# Minibinder design against a putative Fe2+/Zn2+ uptake regulation protein from Microthrixaceae

Target sequence: MSRDRLDELLDDLRRRGGRVTSARRLVLAQLADDPKAHISAEELAERLQGDHPELHLATVYRTLRTLSDLGLVQHVHLGHGPAVYHLAEHHHGHVQCSECGRVFGLDHGVVDRLRNDLLIAHGFEIDDLHFALTGRCEACRSAKQDR

Starting binder: SPEEIVRELAKALVREARRRGASLEELYALLSELIRILDRAGMPDEALNVAFKYAMAVYREIRERRRRRRR

Folding the sequences together gives this model.
């Protein structure tokens, strides 16, 4: 867990008018520990309940909703599957497997290189927005080979 | 009690979804919508946790089936 990253998130929470509560700190700490994670409220609660069995799933859900309302967290729907939550970022892109429907966030470096390449090669400047590309994930590619 | 009301709502939702042949993913989406409605209605955490118990059971089954397909 990066202490600098968590401290930045807590400062941002304060700037947006939010109080730092125990639940909010714990949720942000989990997200900061794996900033590429796309995690459901249920999975997040399971992770936190190991050390904090008093945290109810409803509390985690409402904490995520509050952080989302303040703009620190976003969610992505997986078709008809569970919503997953992640830290809000300006250059976050997504790829989705067309076979299993899993959604993966793209690294900032990957998105930055795509942005630069589109600008240089085509004079096209992409907006600061979330986008999704479709394809096949490694698991589904491997499964097709085994058929 | 609020917990009992939510329990009966969740059970009815599961029964209806099964009667219609809904997928586990579709059932999870319906339970998630119930949770959002209960949250907006201001239901206490204890009642909301009842709905989450049903959603968690469905979610675990979804993960188990996906794990089995990939072995």
């Amino acid at each position: 867990m990066s202490r600098d990253r968590l401290d930045e998130l807590l400062d941002d929470l304060r700037r947006r008018g939010g109080r730092v509560t125990s639940a909010r700190r714990l949720v942000l700490a989990q997200l900061a520990d794996d900033p590429k994670a796309h995690i459901s409220a249920e999975e997040l609660a399971e992770r936190l309940q190991g050390d904090h069995p008093e945290l109810h799933l409803a509390t985690v859900y409402r904490t995520l909703r509050t952080l989302s309302d303040l703009g620190l967290v976003q969610h992505v729907h997986l078709g008809h599957g569970p919503a997953v939550y992640h830290l809000a970022e300006h250059h976050h892109g997504h790829v989705q497997c067309s076979e299993c429907g899993r959604v993966f966030g793209l690294d900032h470096g990957v998105v930055d290189r795509l942005r630069n390449d589109l600008l240089i090669a085509h004079g096209f400047e992409i907006d600061d927005l979330h986008f999704a590309l479709t394809g096949r994930c490694e698991a589904c590619r491997s499964a097709k080979q085994d058929r | 009690s609020p917990e009992e009301i939510v329990r009966e709502l969740a059970k009815a939702l599961v029964r209806e979804a099964r009667r219609r042949g809904a997928s586990l993913e579709e059932l999870y989406a319906l339970l998630s919508e119930l949770i959002r409605i209960l949250d907006r209605a201001g239901m206490p955490d204890e009642a909301l946790n009842v709905a989450f118990k049903y959603a968690m059971a469905v979610y675990r089954e979804i993960r188990e089936r996906r794990r089995r397909r990939r072995r």

All structures and outcomes here are computed predictions, and none has been checked by experiment.

## 1. Y28→L/D45→K/F52→Y

Each step modifies the template, the best design so far, initially the starting binder. Binder Y28, in helix 2, lies against target loop residues G81 and P82. In helix 3, D45 contacts target A58, hydrogen-bonds to T59 and forms a salt bridge with R62, while F52 rests on target L57, A58 and Y61.

The predicted interaction between the target and this variant suffers greatly, and the template stays. No reliable binding mode emerges. Lysine may repel target R62 and the tyrosine hydroxyl may suit a nonpolar patch poorly, but the effects cannot be separated.

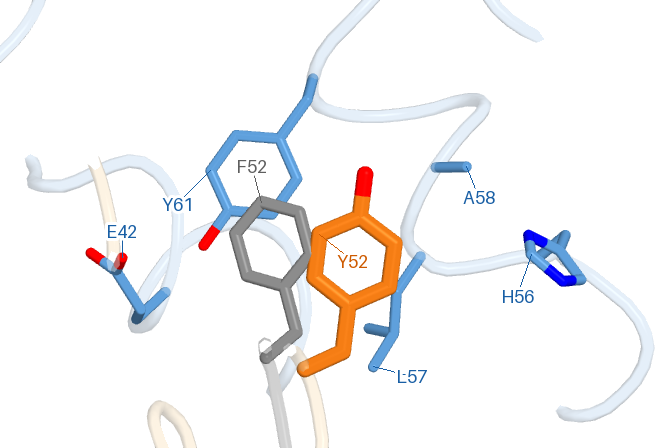
F52→Y with target L57, A58 and Y61, showing the old side chain in gray, the new one in orange and target residues in blue. These views use one predicted model apiece and draw its polar contacts as dashes; the text counts only contacts that most of the models share.

## 2. D45→N/Y59→F

Binder D45 pairs with target R62, and Y59, further along helix 3, touches target P82.

With both substitutions in place, the binder is expected to bind about as well as the template, which is kept. N45 retains target A58 and hydrogen-bonds to R62, losing the salt bridge and the bond to T59. F59 touches target E42 and P82, and binder A29 reaches target H80. A neutral hydrogen-bonding group seems adequate at position 45, although the added contacts could mask a cost.

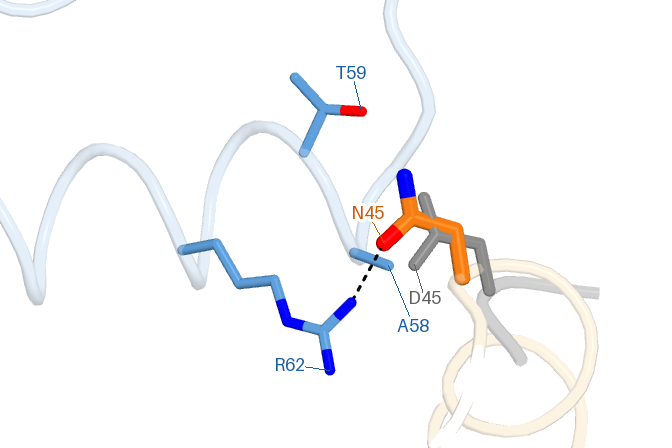
D45→N with target A58, T59 and R62.

## 3. D39→Q/F52→M/R70→A

Binder D39, in helix 2, contacts target Y61 and R62 and forms salt bridges with R62 and R65. F52 covers the target's L57/A58/Y61 patch, and R70, near the C-terminus, grazes target C100.

Computationally, this variant binds far less favorably than the template and is dropped. Its position on the target is uncertain. Removing the charge that faces the target's arginines is a plausible cause, though flexible methionine may also fit the patch less well.

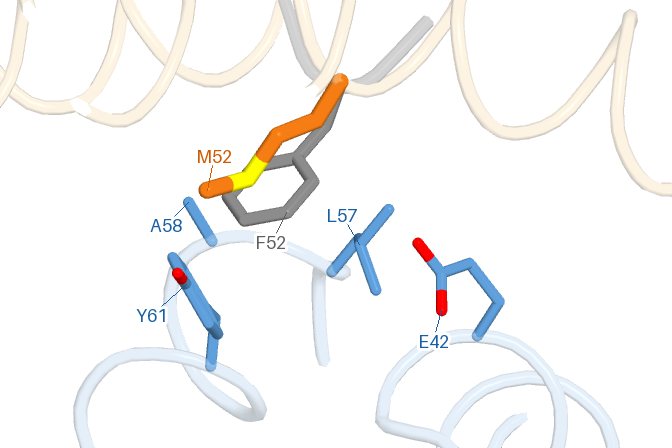
F52→M with target E42, L57, A58 and Y61.

## 4. N49→Q/R63→I

Both sites are in binder helix 3. N49 hydrogen-bonds to the backbone of target A58, and R63 has no consistent partner on the target.

If these substitutions are applied, predicted binding stays roughly flat, so the template is unchanged. Q49 preserves the backbone hydrogen bond and also leans against target A58, while I63 makes no lasting contact. Position 49 apparently accepts a longer side chain that keeps the amide.

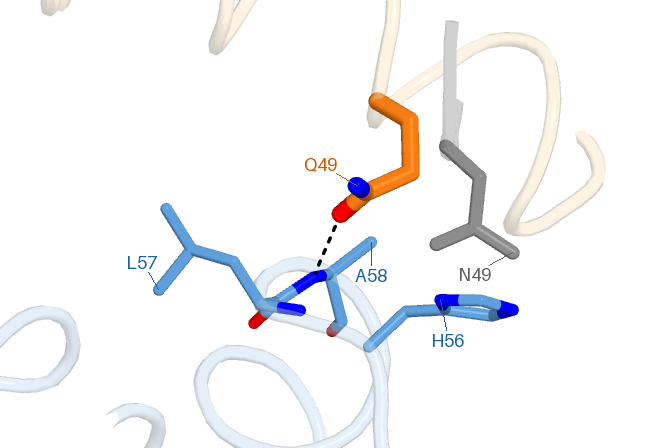
N49→Q with target H56, L57 and A58.

## 5. I35→F/G42→D

Binder I35, in helix 2, sits against target Y61. G42, in the following loop, brushes target R62.

Carrying this pair, the binder forms a much weaker modelled interaction than the template and is set aside. It has no well-defined placement. Phenylalanine may crowd target Y61, or the loop may need backbone angles that glycine adopts more easily than aspartate.

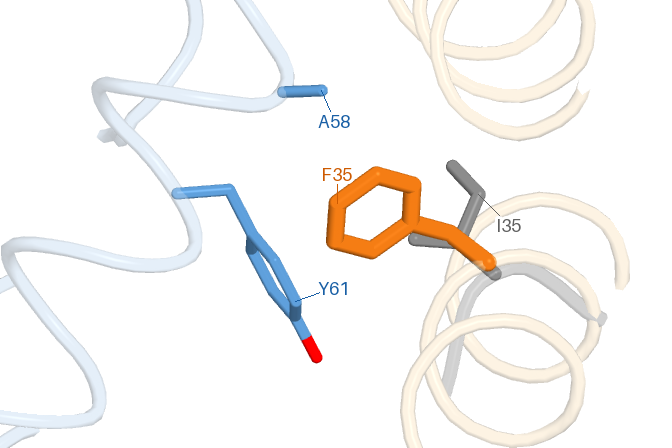
I35→F with target A58 and Y61.

## 6. A29→L/Y59→R

Binder A29, in helix 2, makes no regular target contact, while Y59 lies on target P82.

The predicted interaction with the target is essentially unaffected, and neither substitution is kept. L29 reaches target H80, R59 keeps P82 and forms a salt bridge with target E42, and binder N49 settles against target A58. Arginine suits the acidic surroundings, but the contacts do not explain why these additions bring no gain.

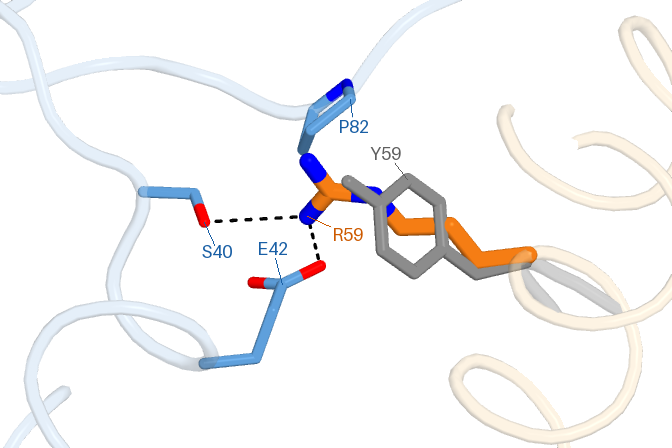
Y59→R with target S40, E42 and P82.

## 7. E25→K/L48→Y/N49→E

Binder E25, early in helix 2, touches target H80. L48, in helix 3, fits against target A58 and R62, and N49 bonds to the A58 backbone.

With these substitutions, expected binding is far worse, and the template stands. The complex cannot be modelled with confidence. Tyrosine may be too bulky for position 48, and glutamate lacks the amide donor shared by asparagine and glutamine. The charge reversal at position 25 could also contribute.

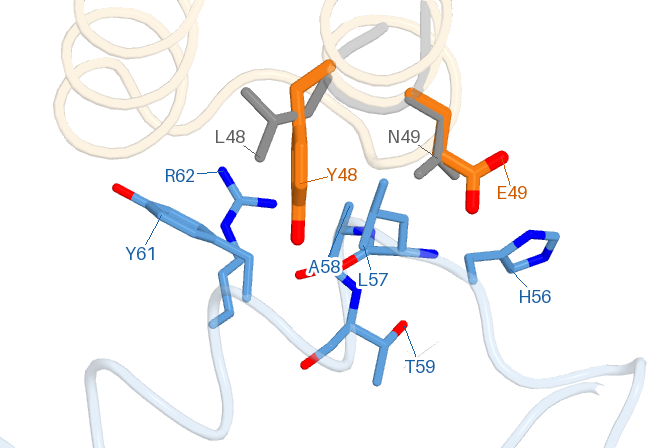
L48→Y/N49→E with target A58, Y61, R62 and neighboring residues.

## 8. N49→L/F52→W

Binder N49 and F52, about a helical turn apart, both meet target A58, with F52 also touching L57 and Y61.

In the computation, this variant compares very unfavorably with the template and is not retained. No dependable arrangement is found. A leucine side chain cannot hydrogen-bond to the target backbone, and tryptophan may overfill the patch, so either could be responsible.

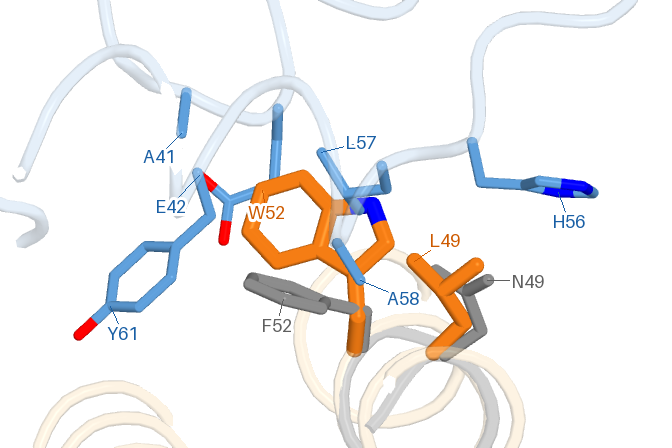
N49→L/F52→W with target H56, L57, A58 and Y61.

## 9. E25→K/D39→E/R63→F

Binder E25 contacts target H80, D39 pairs with target R62 and R65, and R63 lacks a stable target contact.

Applying these substitutions sends predicted binding sharply down, so the template remains. The binder's placement becomes uncertain. Glutamate keeps the charge at position 39, suggesting that side-chain length may matter too. However, E25→K also appears in step 7 and could account for both losses.

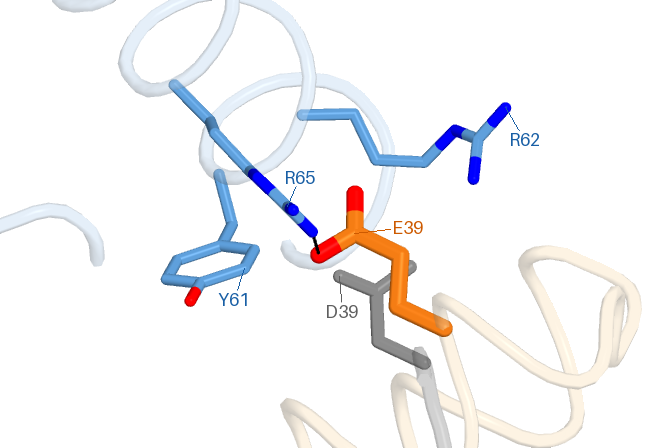
D39→E with target Y61, R62 and R65.

## 10. F52→I/M56→N

Binder F52 sits on target L57, A58 and Y61. M56, a turn further along helix 3, lies against target E42.

Carrying both, the binder is predicted to interact far more weakly than the template, and the pair is discarded. No clear binding mode results. Isoleucine is nonpolar but branches next to the backbone, which may spoil the fit, while asparagine lacks methionine's reach.

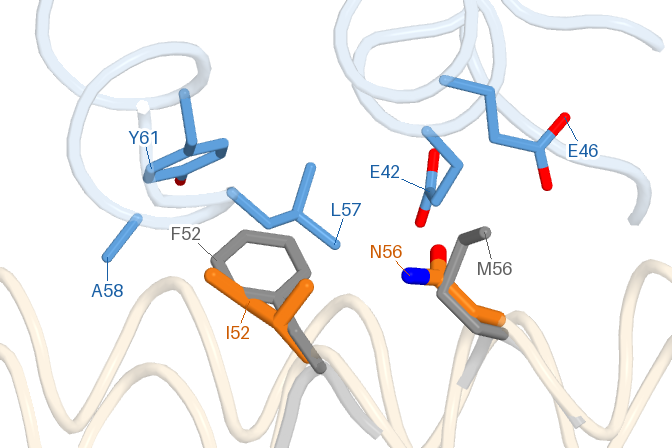
F52→I/M56→N with target E42, L57, A58 and Y61.

## 11. L48→T/M56→I

Binder L48 contacts target A58 and R62, and M56 contacts target E42.

The modelled interaction suffers heavily, leaving the template in place. The variant cannot be positioned reliably. Both replacements are shorter and β-branched, so they may fall short of the target or sit less comfortably in helix 3.

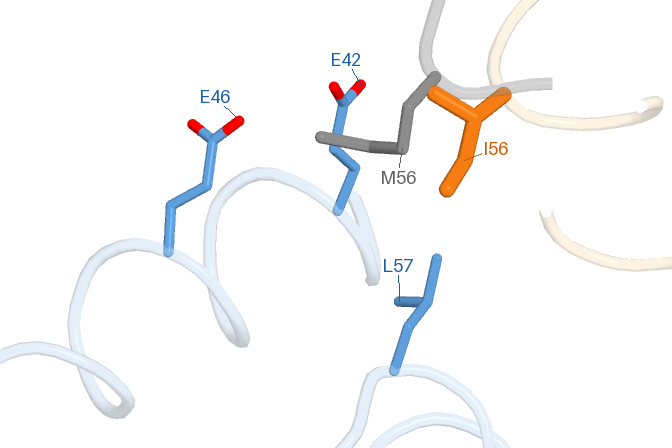
M56→I with target E42, E46 and L57.

## 12. F52→Y/Y59→K/R60→Q

Binder F52 occupies the target's L57/A58/Y61 patch, Y59 touches target P82, and R60 has no steady target partner.

With this trio in place, the binder is expected to bind far worse, and the template is kept. Its orientation is unresolved. Position 59 accepts a positive charge in step 6, and F52→Y recurs from step 1, so suspicion falls on the added hydroxyl, though it is never tested alone.

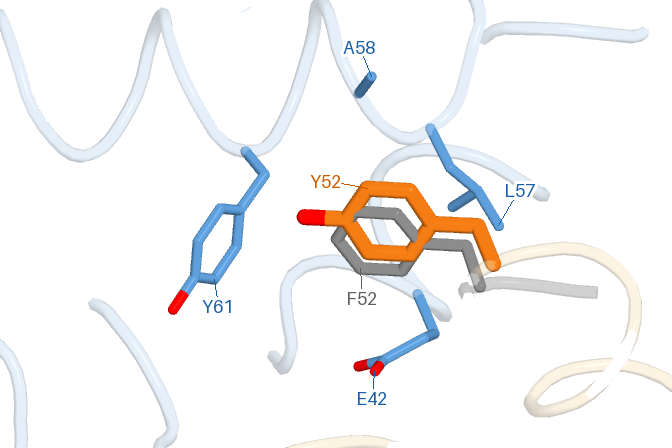
F52→Y with target E42, L57, A58 and Y61.

## 13. A29→L/L38→F

Both sites are in binder helix 2. A29 has no persistent target contact, and L38 only skims target R62.

Computationally, the variant binds comparably to the template and is not adopted. As in step 6, L29 reaches target H80 and binder N49 rests against target A58. F38 stays marginal to target R62. Both positions probably tolerate extra bulk because they lie at the rim of the interface.

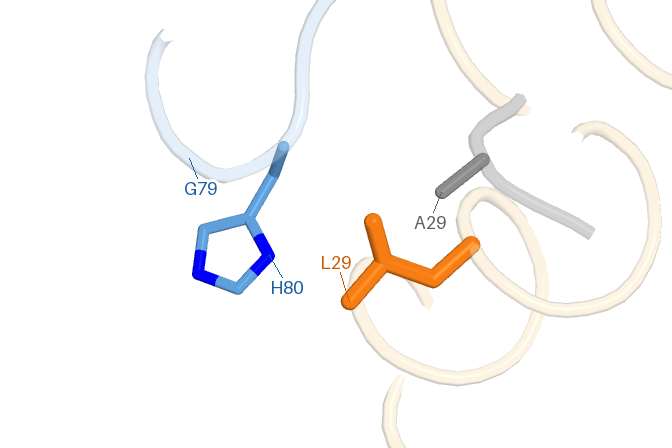
A29→L with target G79 and H80.

## 14. M43→L/A55→R

Binder M43, in the loop before helix 3, hydrogen-bonds through its backbone to target R62. A55, in helix 3, makes no sustained target contact.

If these substitutions are made, predicted binding rises greatly, and the variant becomes the template. L43 keeps the backbone bond, and R55 forms a salt bridge with target E42. Binder N49 also gains contact with target H56, and Y59 hydrogen-bonds to target S40. Pairing arginine with the acidic target helix is a likely reason, but step 6 reaches E42 without benefit, so geometry or L43 may matter too.

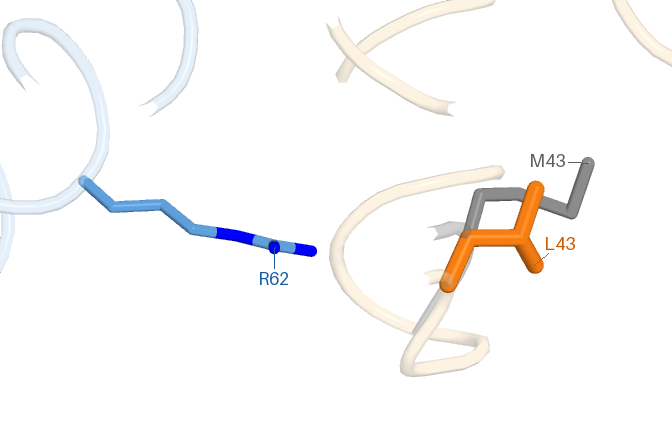
M43→L with target R62.

## 15. E26→Q/D45→W/L48→Q

In the new template, binder E26 in helix 2 just reaches target H80. D45 bonds to target T59 and R62, and L48 lies against target A58 and R62.

Carrying these substitutions, the binder forms a far weaker predicted interaction and is dropped. Q26 and Q48 have no steady target contacts, and W45 rests on target R62 without the polar bonds. Binder I35 and D39 both lose target Y61, and D39 loses its salt bridge with R62. A bulky ring at 45 and a polar group at 48 probably unseat this whole region.

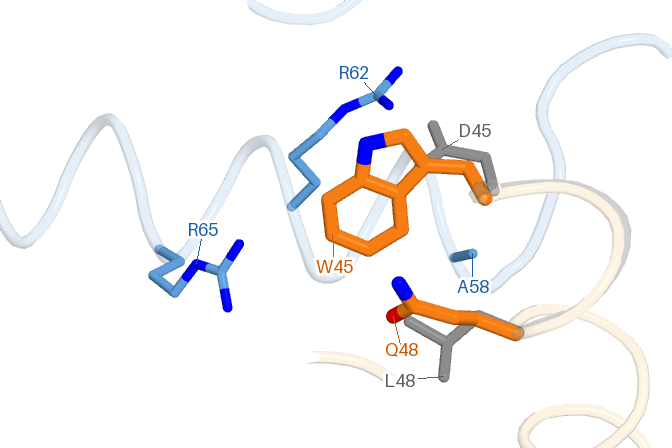
D45→W/L48→Q with target A58, R62 and R65.

## 16. L38→V/F52→L/Y59→F

Binder L38 now has no regular target contact, and F52 covers target L57, A58 and Y61. Y59 hydrogen-bonds to target S40 and E43 and lies against E42, E43 and P82.

The predicted interaction benefits, and this variant becomes the template. V38 stays clear of the target, L52 preserves the patch contacts, and F59 rests on target S40, E42, E43 and P82 without hydrogen bonds. Binder D45 loses its bond to target T59, while N49 and M56 leave target H56 and L57, respectively. The contacts do not explain the gain. Leucine's shape may suit the patch better than the other replacements tried, but no substitution is isolated.

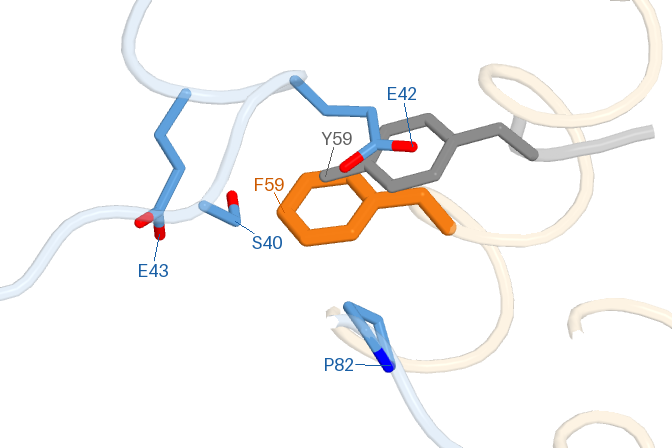
Y59→F with target S40, E42, E43 and P82.

## 17. Y28→F/L48→S/R60→K

Binder Y28 now hydrogen-bonds to target E42 and touches E42, G81 and P82. L48 contacts target A58, Y61 and R62, and R60 forms a salt bridge with target E46.

With these substitutions, expected binding is much worse, so the template stays. No trustworthy complex emerges. Phenylalanine lacks the hydroxyl that bonds to target E42, and serine likely leaves a gap at position 48. Lysine keeps the charge and seems the mildest change.

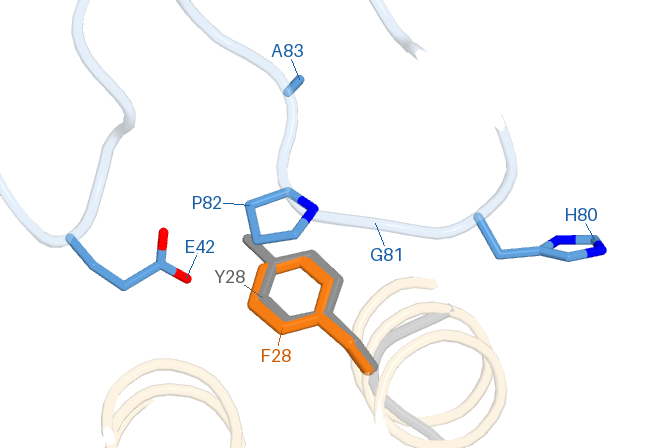
Y28→F with target E42, H80, G81 and P82.

## 18. L48→Y/R55→H/M56→K

Binder L48 sits against target A58, Y61 and R62. R55 forms a salt bridge with target E42, which M56 also touches.

Computationally, the variant binds far less favorably than the template and is not kept. Its placement is uncertain. Tyrosine may again crowd position 48, and the shorter, mostly neutral histidine is unlikely to sustain the salt bridge. Lysine at 56, if it helps at all, does not compensate.

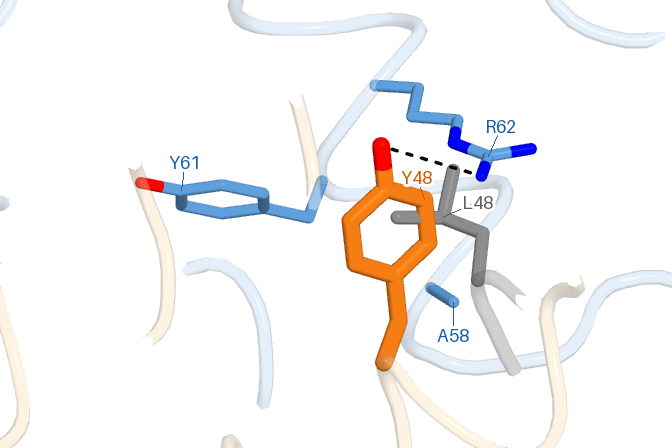
L48→Y with target A58, Y61 and R62.

## The final design

The best design comes from step 16 and carries L38→V/M43→L/F52→L/A55→R/Y59→F. Its interface is modelled with confidence, and its predicted binding is far better than the starting binder's.

Final sequence: SPEEIVRELAKALVREARRRGASLEELYALLSELIRIVDRAGLPDEALNVALKYRMAVFREIRERRRRRRR

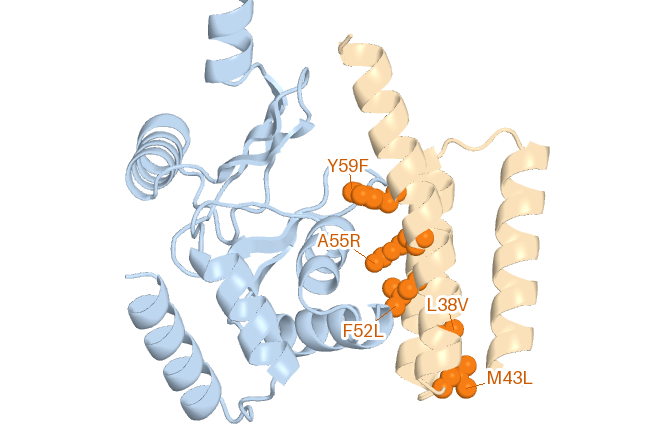
The whole final complex, with the target in pale blue, the binder in pale orange and side chains that differ from the start as orange spheres.

## What the target wants from a binder

Because substitutions always come in groups, these preferences are inferred. Against target L57, A58, Y61 and R62, the predictions favor medium-sized nonpolar side chains: binder I35, L48 and leucine or phenylalanine at 52. Beside them, binder D39 pairs with target R62 and R65, aspartate or asparagine at 45 engages R62, and an amide at 49 bonds to the target backbone.

The target's acidic helix favors positive partners, with binder R55 meeting E42, and R60 and R63 meeting E46. Binder Y28, M56 and F59 surround target E42, with both rings also covering P82. Extra bulk at binder 29 and 38 brings no predicted gain.

The predictions argue against replacing binder L48 or D39, since every variant that does so fares far worse, as do those altering Y28, I35 or M56 or placing lysine at 25. They also disfavor lysine or tryptophan at 45, losing the amide at 49, and tyrosine, tryptophan, methionine or isoleucine at 52.